Biochemist: A phenylalanine beside a cluster of aspartates marks this site on a bacterial sensory transduction regulator.

The target is: MDKAERAQMYVSYLREDGYALEIDEDGDVMFKFEGGTYFVLVDEEDEMFFQIMFPSFWPIESEEEGARVEKAAQLATRITKVAKVYRQRDNVNASVELLCVPPEAFKAVFRRALGSIQAGVSNFRAAMSELDAAAPQPGANGDRH

The starting minibinder is: MTLEETLLALAYGVNMVSTEEELRELFADALAASPEEDRETIRAYYPRVSGRQIRIIRKNAFIQGLR

The two are predicted to dock like this:
Amino acid sequence: MDKAERAQMYVSYLREDGYALEIDEDGDVMFKFEGGTYFVLVDEEDEMFFQIMFPSFWPIESEEEGARVEKAAQLATRITKVAKVYRQRDNVNASVELLCVPPEAFKAVFRRALGSIQAGVSNFRAAMSELDAAAPQPGANGDRH
Amino acid sequence: MTLEETLLALAYGVNMVSTEEELRELFADALAASPEEDRETIRAYYPRVSGRQIRIIRKNAFIQGLR
């Protein structure tokens, strides 16, 4: 199954389930889910490689925040099944990457894979809330824990 | 720097950039520093080592409002 056939396989599945979607300029499938924009990245050569990406969901506004983001992302990845959460420069991505044998097997796991991304994002946000609550406030002397 | 050393540095460097501009600069610098006989090989190396990273960069740019 070549790249174009795999893209069409993903599109057919998503349309049948009622997702709003579009194929982008790179041949990847962009779709909307619960207010977010997600992508199924269609691998150039590996027909068994299945990937959903939720890019740039947490803008990083300082190096101090970036340090907390790295801790939160490591924790989210460690405790979430399947999903990766990682910093890339000034933002955070979430991704699920699976080997589907045969390629059509993605249909059996698609909803769980999408849920894993959401769980990873939720765990990341919870970890950030904990780390933000523990951080000293600049210019606010005398504040107690 | 040998051609082999240049290709190894590029393979590492493509994972350290976050924008297509940075990726272009990485390869432009390598080309500029390389003998003429190596340049075709360096240009051909670009699609071989940047494939997945450039796709990630493009999705980030799209979401962040870069077009």

How do they meet?

Structural biologist: All structures and outcomes here are computed, not measured. The binder's third helix crosses the target's strands, placing K59, F62 and I63 against that phenylalanine, target F39. The starting design is our baseline until a mutant outranks it.

Biochemist: What does R52L+I56L+K59E+N60L do to the binder?

Structural biologist: It ranks far worse, with no reliable pose. All four changes lie in helix 3. K59 forms salt bridges with target D24, D26 and D28, so glutamate there probably meets repulsion, though the other changes may contribute.

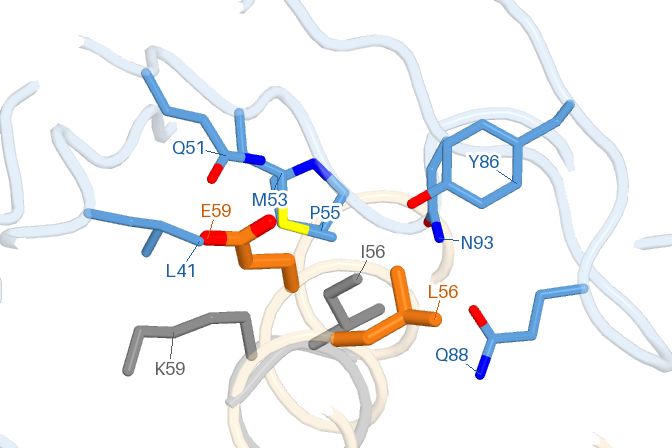
K59E and I56L overlaid on the baseline pose near target M53 and P55, with old side chains gray, new ones orange and target residues blue. These views use one predicted model apiece and draw its polar contacts as dashes; a bond that most other predictions lack is treated as absent in the text.

Biochemist: And R52E+R55Y?

Structural biologist: It is computed to be strongly unfavorable. In the baseline, R52 pairs with target E97, and R55 with target D28 and E44. The mutant's placement is uncertain, but making this helix more negative plausibly suits an acidic surface poorly.

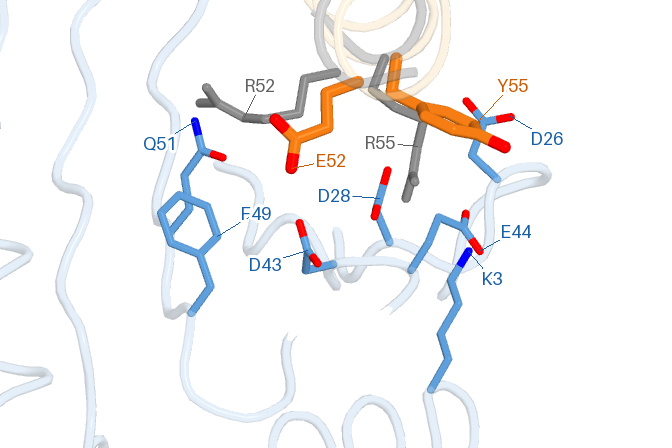
R55Y and R52E overlaid on the baseline pose near target D28, E44 and F49.

Biochemist: What about R52M+K59M?

Structural biologist: It is predicted to bind far more weakly, without a dependable pose. Methionine could mimic the lysine stem lying against target F39, L41 and M53, but cannot replace either residue's salt bridges.

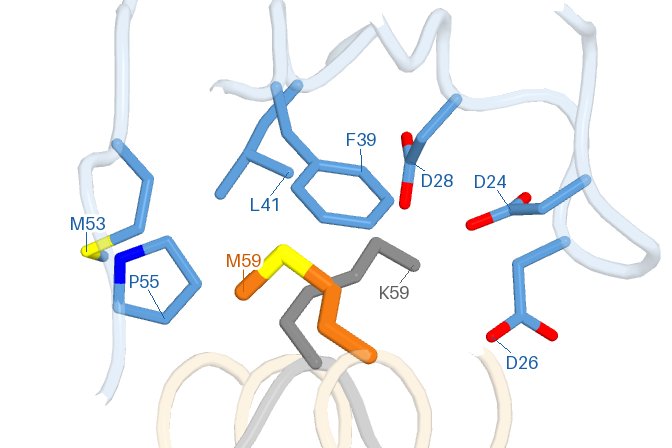
K59M beside target D24, D26, D28 and F39.

Biochemist: How does R58G+N60H fare?

Structural biologist: It ranks far worse, and its contacts are unresolved. Glycine removes the salt bridge to target D26 and may loosen helix 3. Histidine may not reproduce N60's hydrogen bonds to target S56 and N93.

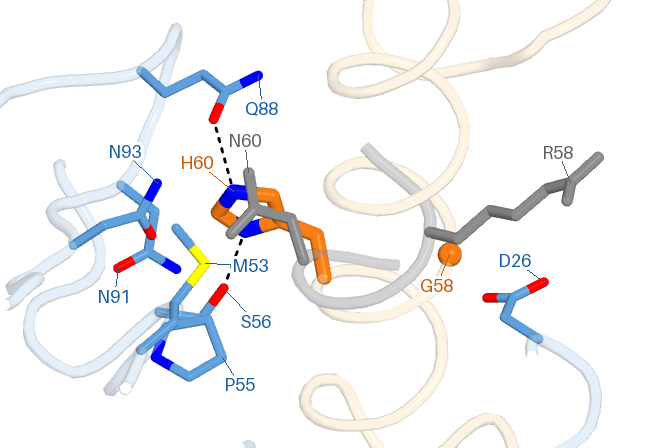
N60H and R58G near target D26, S56 and N93.

Biochemist: And S18A+E22D+K59R+F62Y?

Structural biologist: The predicted effect is negative. Binder S18, in a loop, and E22, in helix 2, meet target R89, while F62 rests on target M30 and F39. These changes are conservative, and without a trustworthy pose the cause is unclear.

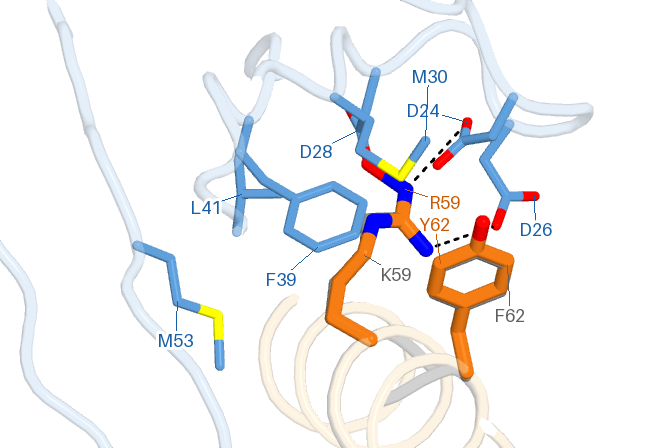
K59R and F62Y near target D28, M30 and F39.

Biochemist: What happens with E22D+N60L?

Structural biologist: It ranks worse, with no settled placement. The shorter aspartate may struggle to reach target R89, and leucine's side chain cannot make asparagine's hydrogen bonds.

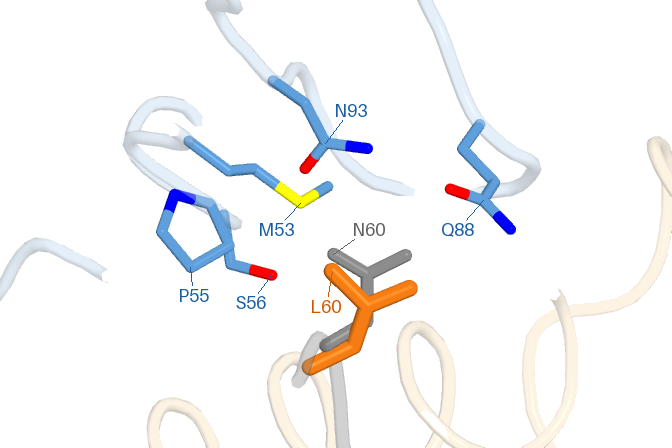
N60L beside target S56 and N93.

Biochemist: And R58V+I63L?

Structural biologist: Binding is predicted to be much weaker. Valine cannot pair with target D26, and leucine may fit poorly where I63 nestles among target T37, F39, P55 and S56. The pose is too uncertain to tell.

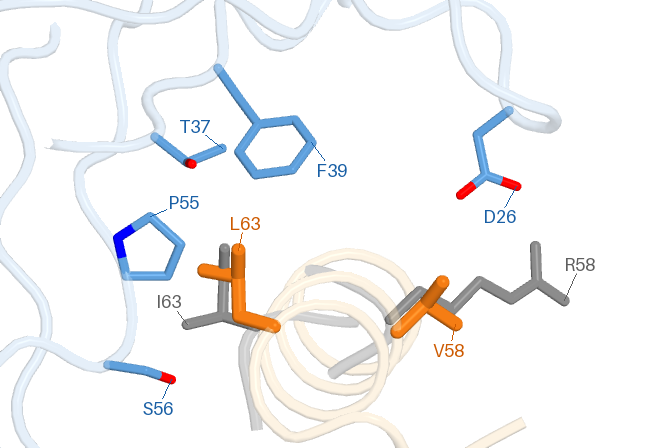
I63L and R58V near target D26, T37 and F39.

Biochemist: What does N60S+F62R give?

Structural biologist: It is computed to be unfavorable, with no clear pose. Serine shortens a hydrogen-bonding side chain, and arginine brings charge where a ring covers target M30 and F39. Either could hurt.

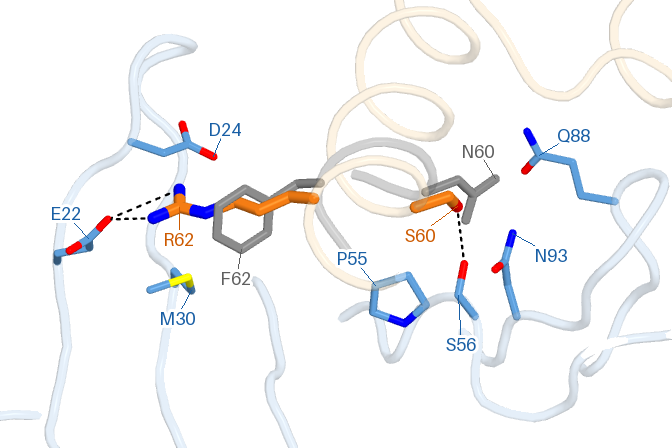
N60S and F62R near target M30, S56 and N93.

Biochemist: How about E22L+R52K?

Structural biologist: It ranks worse. Leucine forfeits the salt bridge to target R89, while lysine keeps its charge but may meet target F49 and E97 differently. The new contacts cannot be assigned.

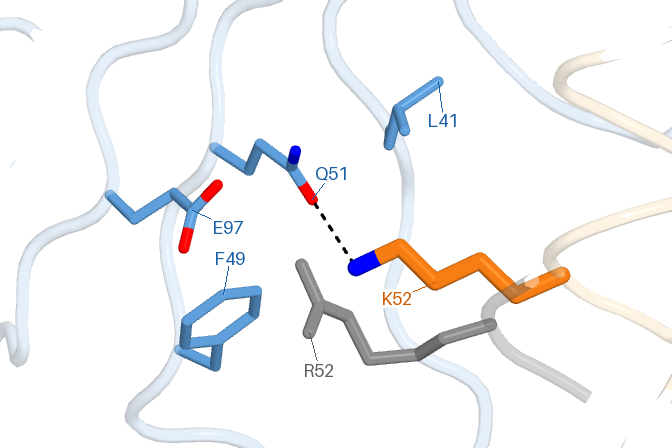
R52K beside target F49, Q51 and E97.

Biochemist: And E22G+R55M+I57L+F62R?

Structural biologist: The predicted effect is negative, again without a firm pose. I57 only grazes target Q88, so losing the charges at 22 and 55 or the ring at 62 seems a likelier cause.

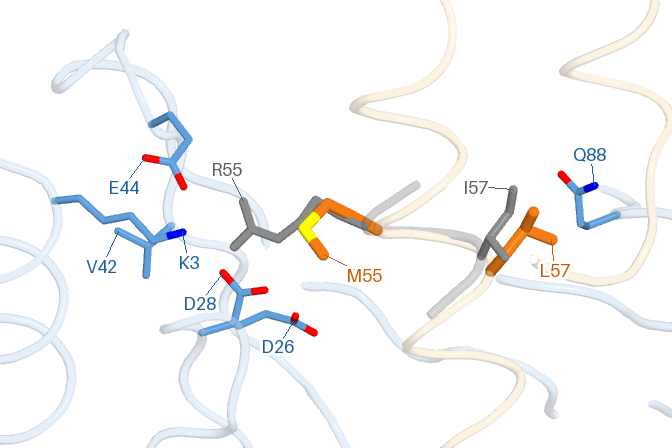
R55M and I57L near target D28, E44 and Q88.

Biochemist: What about N15G+R58Q?

Structural biologist: It ranks better and becomes the baseline. N15, in helix 1, has no lasting contact, whereas the G15 backbone hydrogen-bonds to target Q88 and the backbone of target R89. Binder V14 also bonds to target Q88, and M16 settles against target R87 and R89. Removing the side chain may allow a closer approach, though the changes are not separated. The gain comes despite Q58 giving up the salt bridge to target D26, and R55 losing its bridge to target E44.

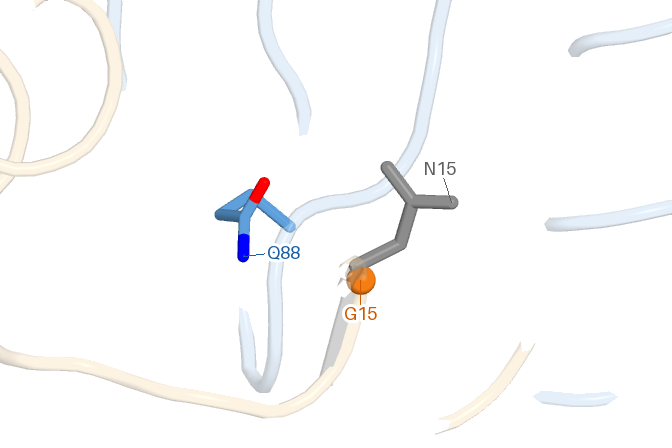
N15G near target Q88, with the old binder overlaid on the new pose.

Biochemist: And E4D+Q53M?

Structural biologist: It is predicted to bind more tightly, so both changes carry forward. Position 4, in helix 1, has no consistent contact either way. In helix 3, Q53 hydrogen-bonds to target Q88, which M53 merely brushes. The contacts do not explain this gain.

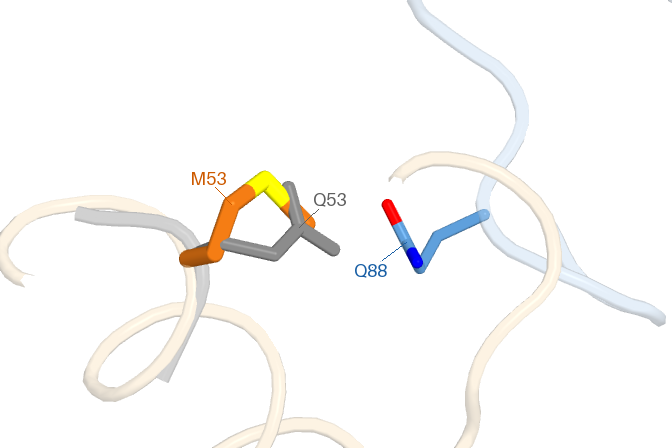
Q53M beside target Q88.

Biochemist: How does M16A+R52Y+Q58M+R67V fare?

Structural biologist: It ranks worse. Y52 gains packing against target F49 and hydrogen bonds to target K84 and E97, replacing the E97 salt bridge. However, A16 retains only a backbone bond to target R89, and loop residue V67 loses arginine's bridges to target E25 and D26. G15 and I56 also lose contacts with target Q88, while position 58 stays peripheral. The losses probably outweigh the gains.

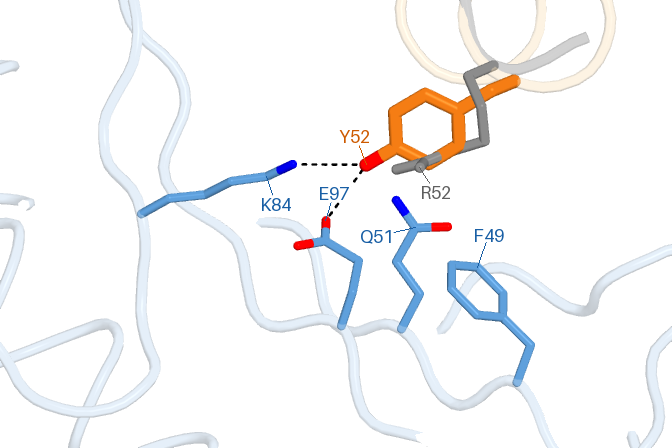
R52Y among target F49, Q51, K84 and E97.

Biochemist: And R52A+K59R?

Structural biologist: It is computed to be highly unfavorable, with no credible pose. Alanine cannot pair with target E97, and arginine's broad tip may not fit where lysine meets the target's aspartates.

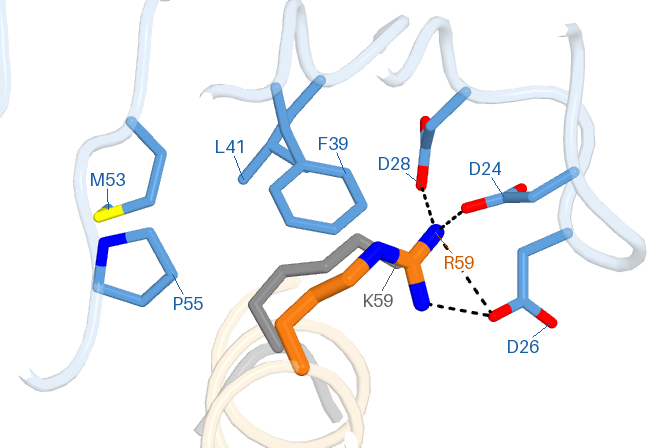
K59R beside target D24, D26, D28 and F39.

Biochemist: What does P47R+R52Q+R55K+F62Y do?

Structural biologist: The predicted effect is positive, making this the baseline. Q52 trades the bridge to target E97 for packing on target F49 and a hydrogen bond to target Q51, perhaps also easing repulsion from target K84. K55 keeps the bridge to target D28 and adds packing on target L41, although it nears the like charge of target K3. Y62 preserves the ring's contacts, and position 47 in helix 3 still makes no steady contact. No single change can take the credit.

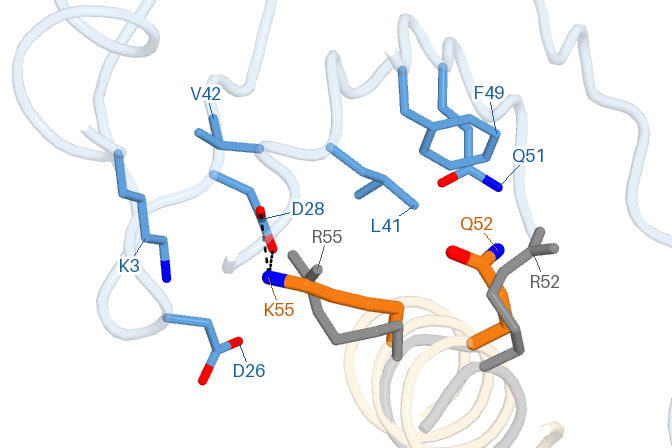
R55K and R52Q near target D28, L41, F49 and Q51.

Biochemist: And V17I+Q58L+N60S+Q64P?

Structural biologist: It ranks far worse. Loop residue I17 keeps the backbone bond to target Q88, and S60 still reaches target S56 and N93. But P64 loses the bond to target S56 and may distort helix 3, while L58 scarcely meets target D26. Binder G15, M16 and K55 also shed contacts, though K55 gains a bond to target V42's backbone.

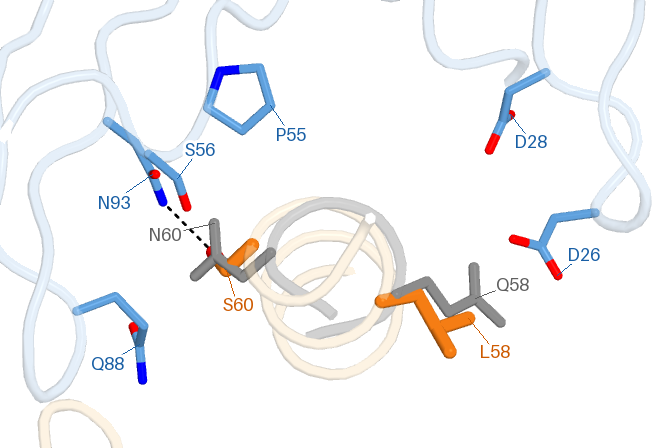
N60S and Q58L near target D26, S56 and N93.

Biochemist: What about Q52Y+N60P+I63V+Q64E?

Structural biologist: It is predicted to bind much more weakly and cannot be placed reliably. Proline probably disrupts helix 3, valine offers less bulk against target F39, and the glutamines bonding to target Q51 and S56 are replaced.

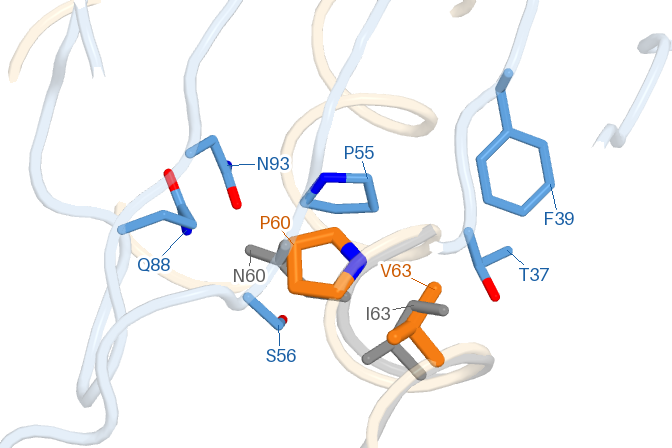
I63V and N60P near target F39, S56 and N93.

Biochemist: Which design comes out best overall?

Structural biologist: The one carrying E4D+N15G+P47R+R52Q+Q53M+R55K+R58Q+F62Y. It ranks far better than the start, with a confidently predicted interface.

Its sequence is: MTLDETLLALAYGVGMVSTEEELRELFADALAASPEEDRETIRAYYRRVSGQMIKIIQKNAYIQGLR

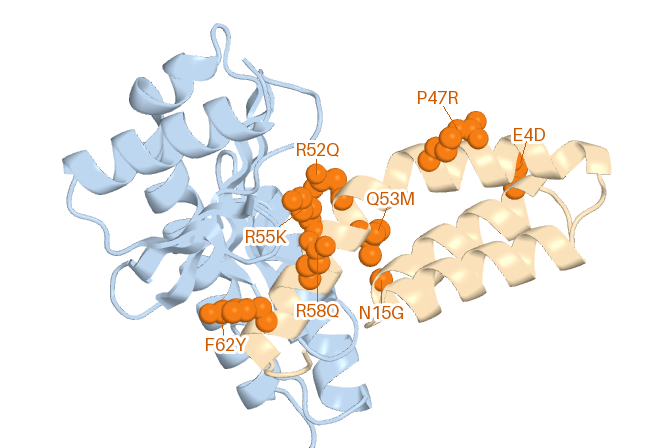
The final complex, with the target pale blue, the binder pale orange and side chains differing from the start as orange spheres.

Biochemist: So what does this target want from a binder?

Structural biologist: The predictions favor an intact helix 3, with lysine at 59 reaching the target's aspartates, an aromatic ring at 62 and isoleucine at 63 over target F39, and amides at 60 and 64 bonding to target S56. They accommodate glutamine at 52 and 58, alongside positive residues at 55 and 67. Around target Q88 and R89, they favor glycine at 15, methionine at 16 and glutamate at 22.

Because the changes come in groups, each preference is an inference. Still, every mutant that alters binder E22, K59, N60 or I63 ranks worse, even with similar side chains. The predictions favor keeping those residues and avoiding proline or added negative charge along the binding helix.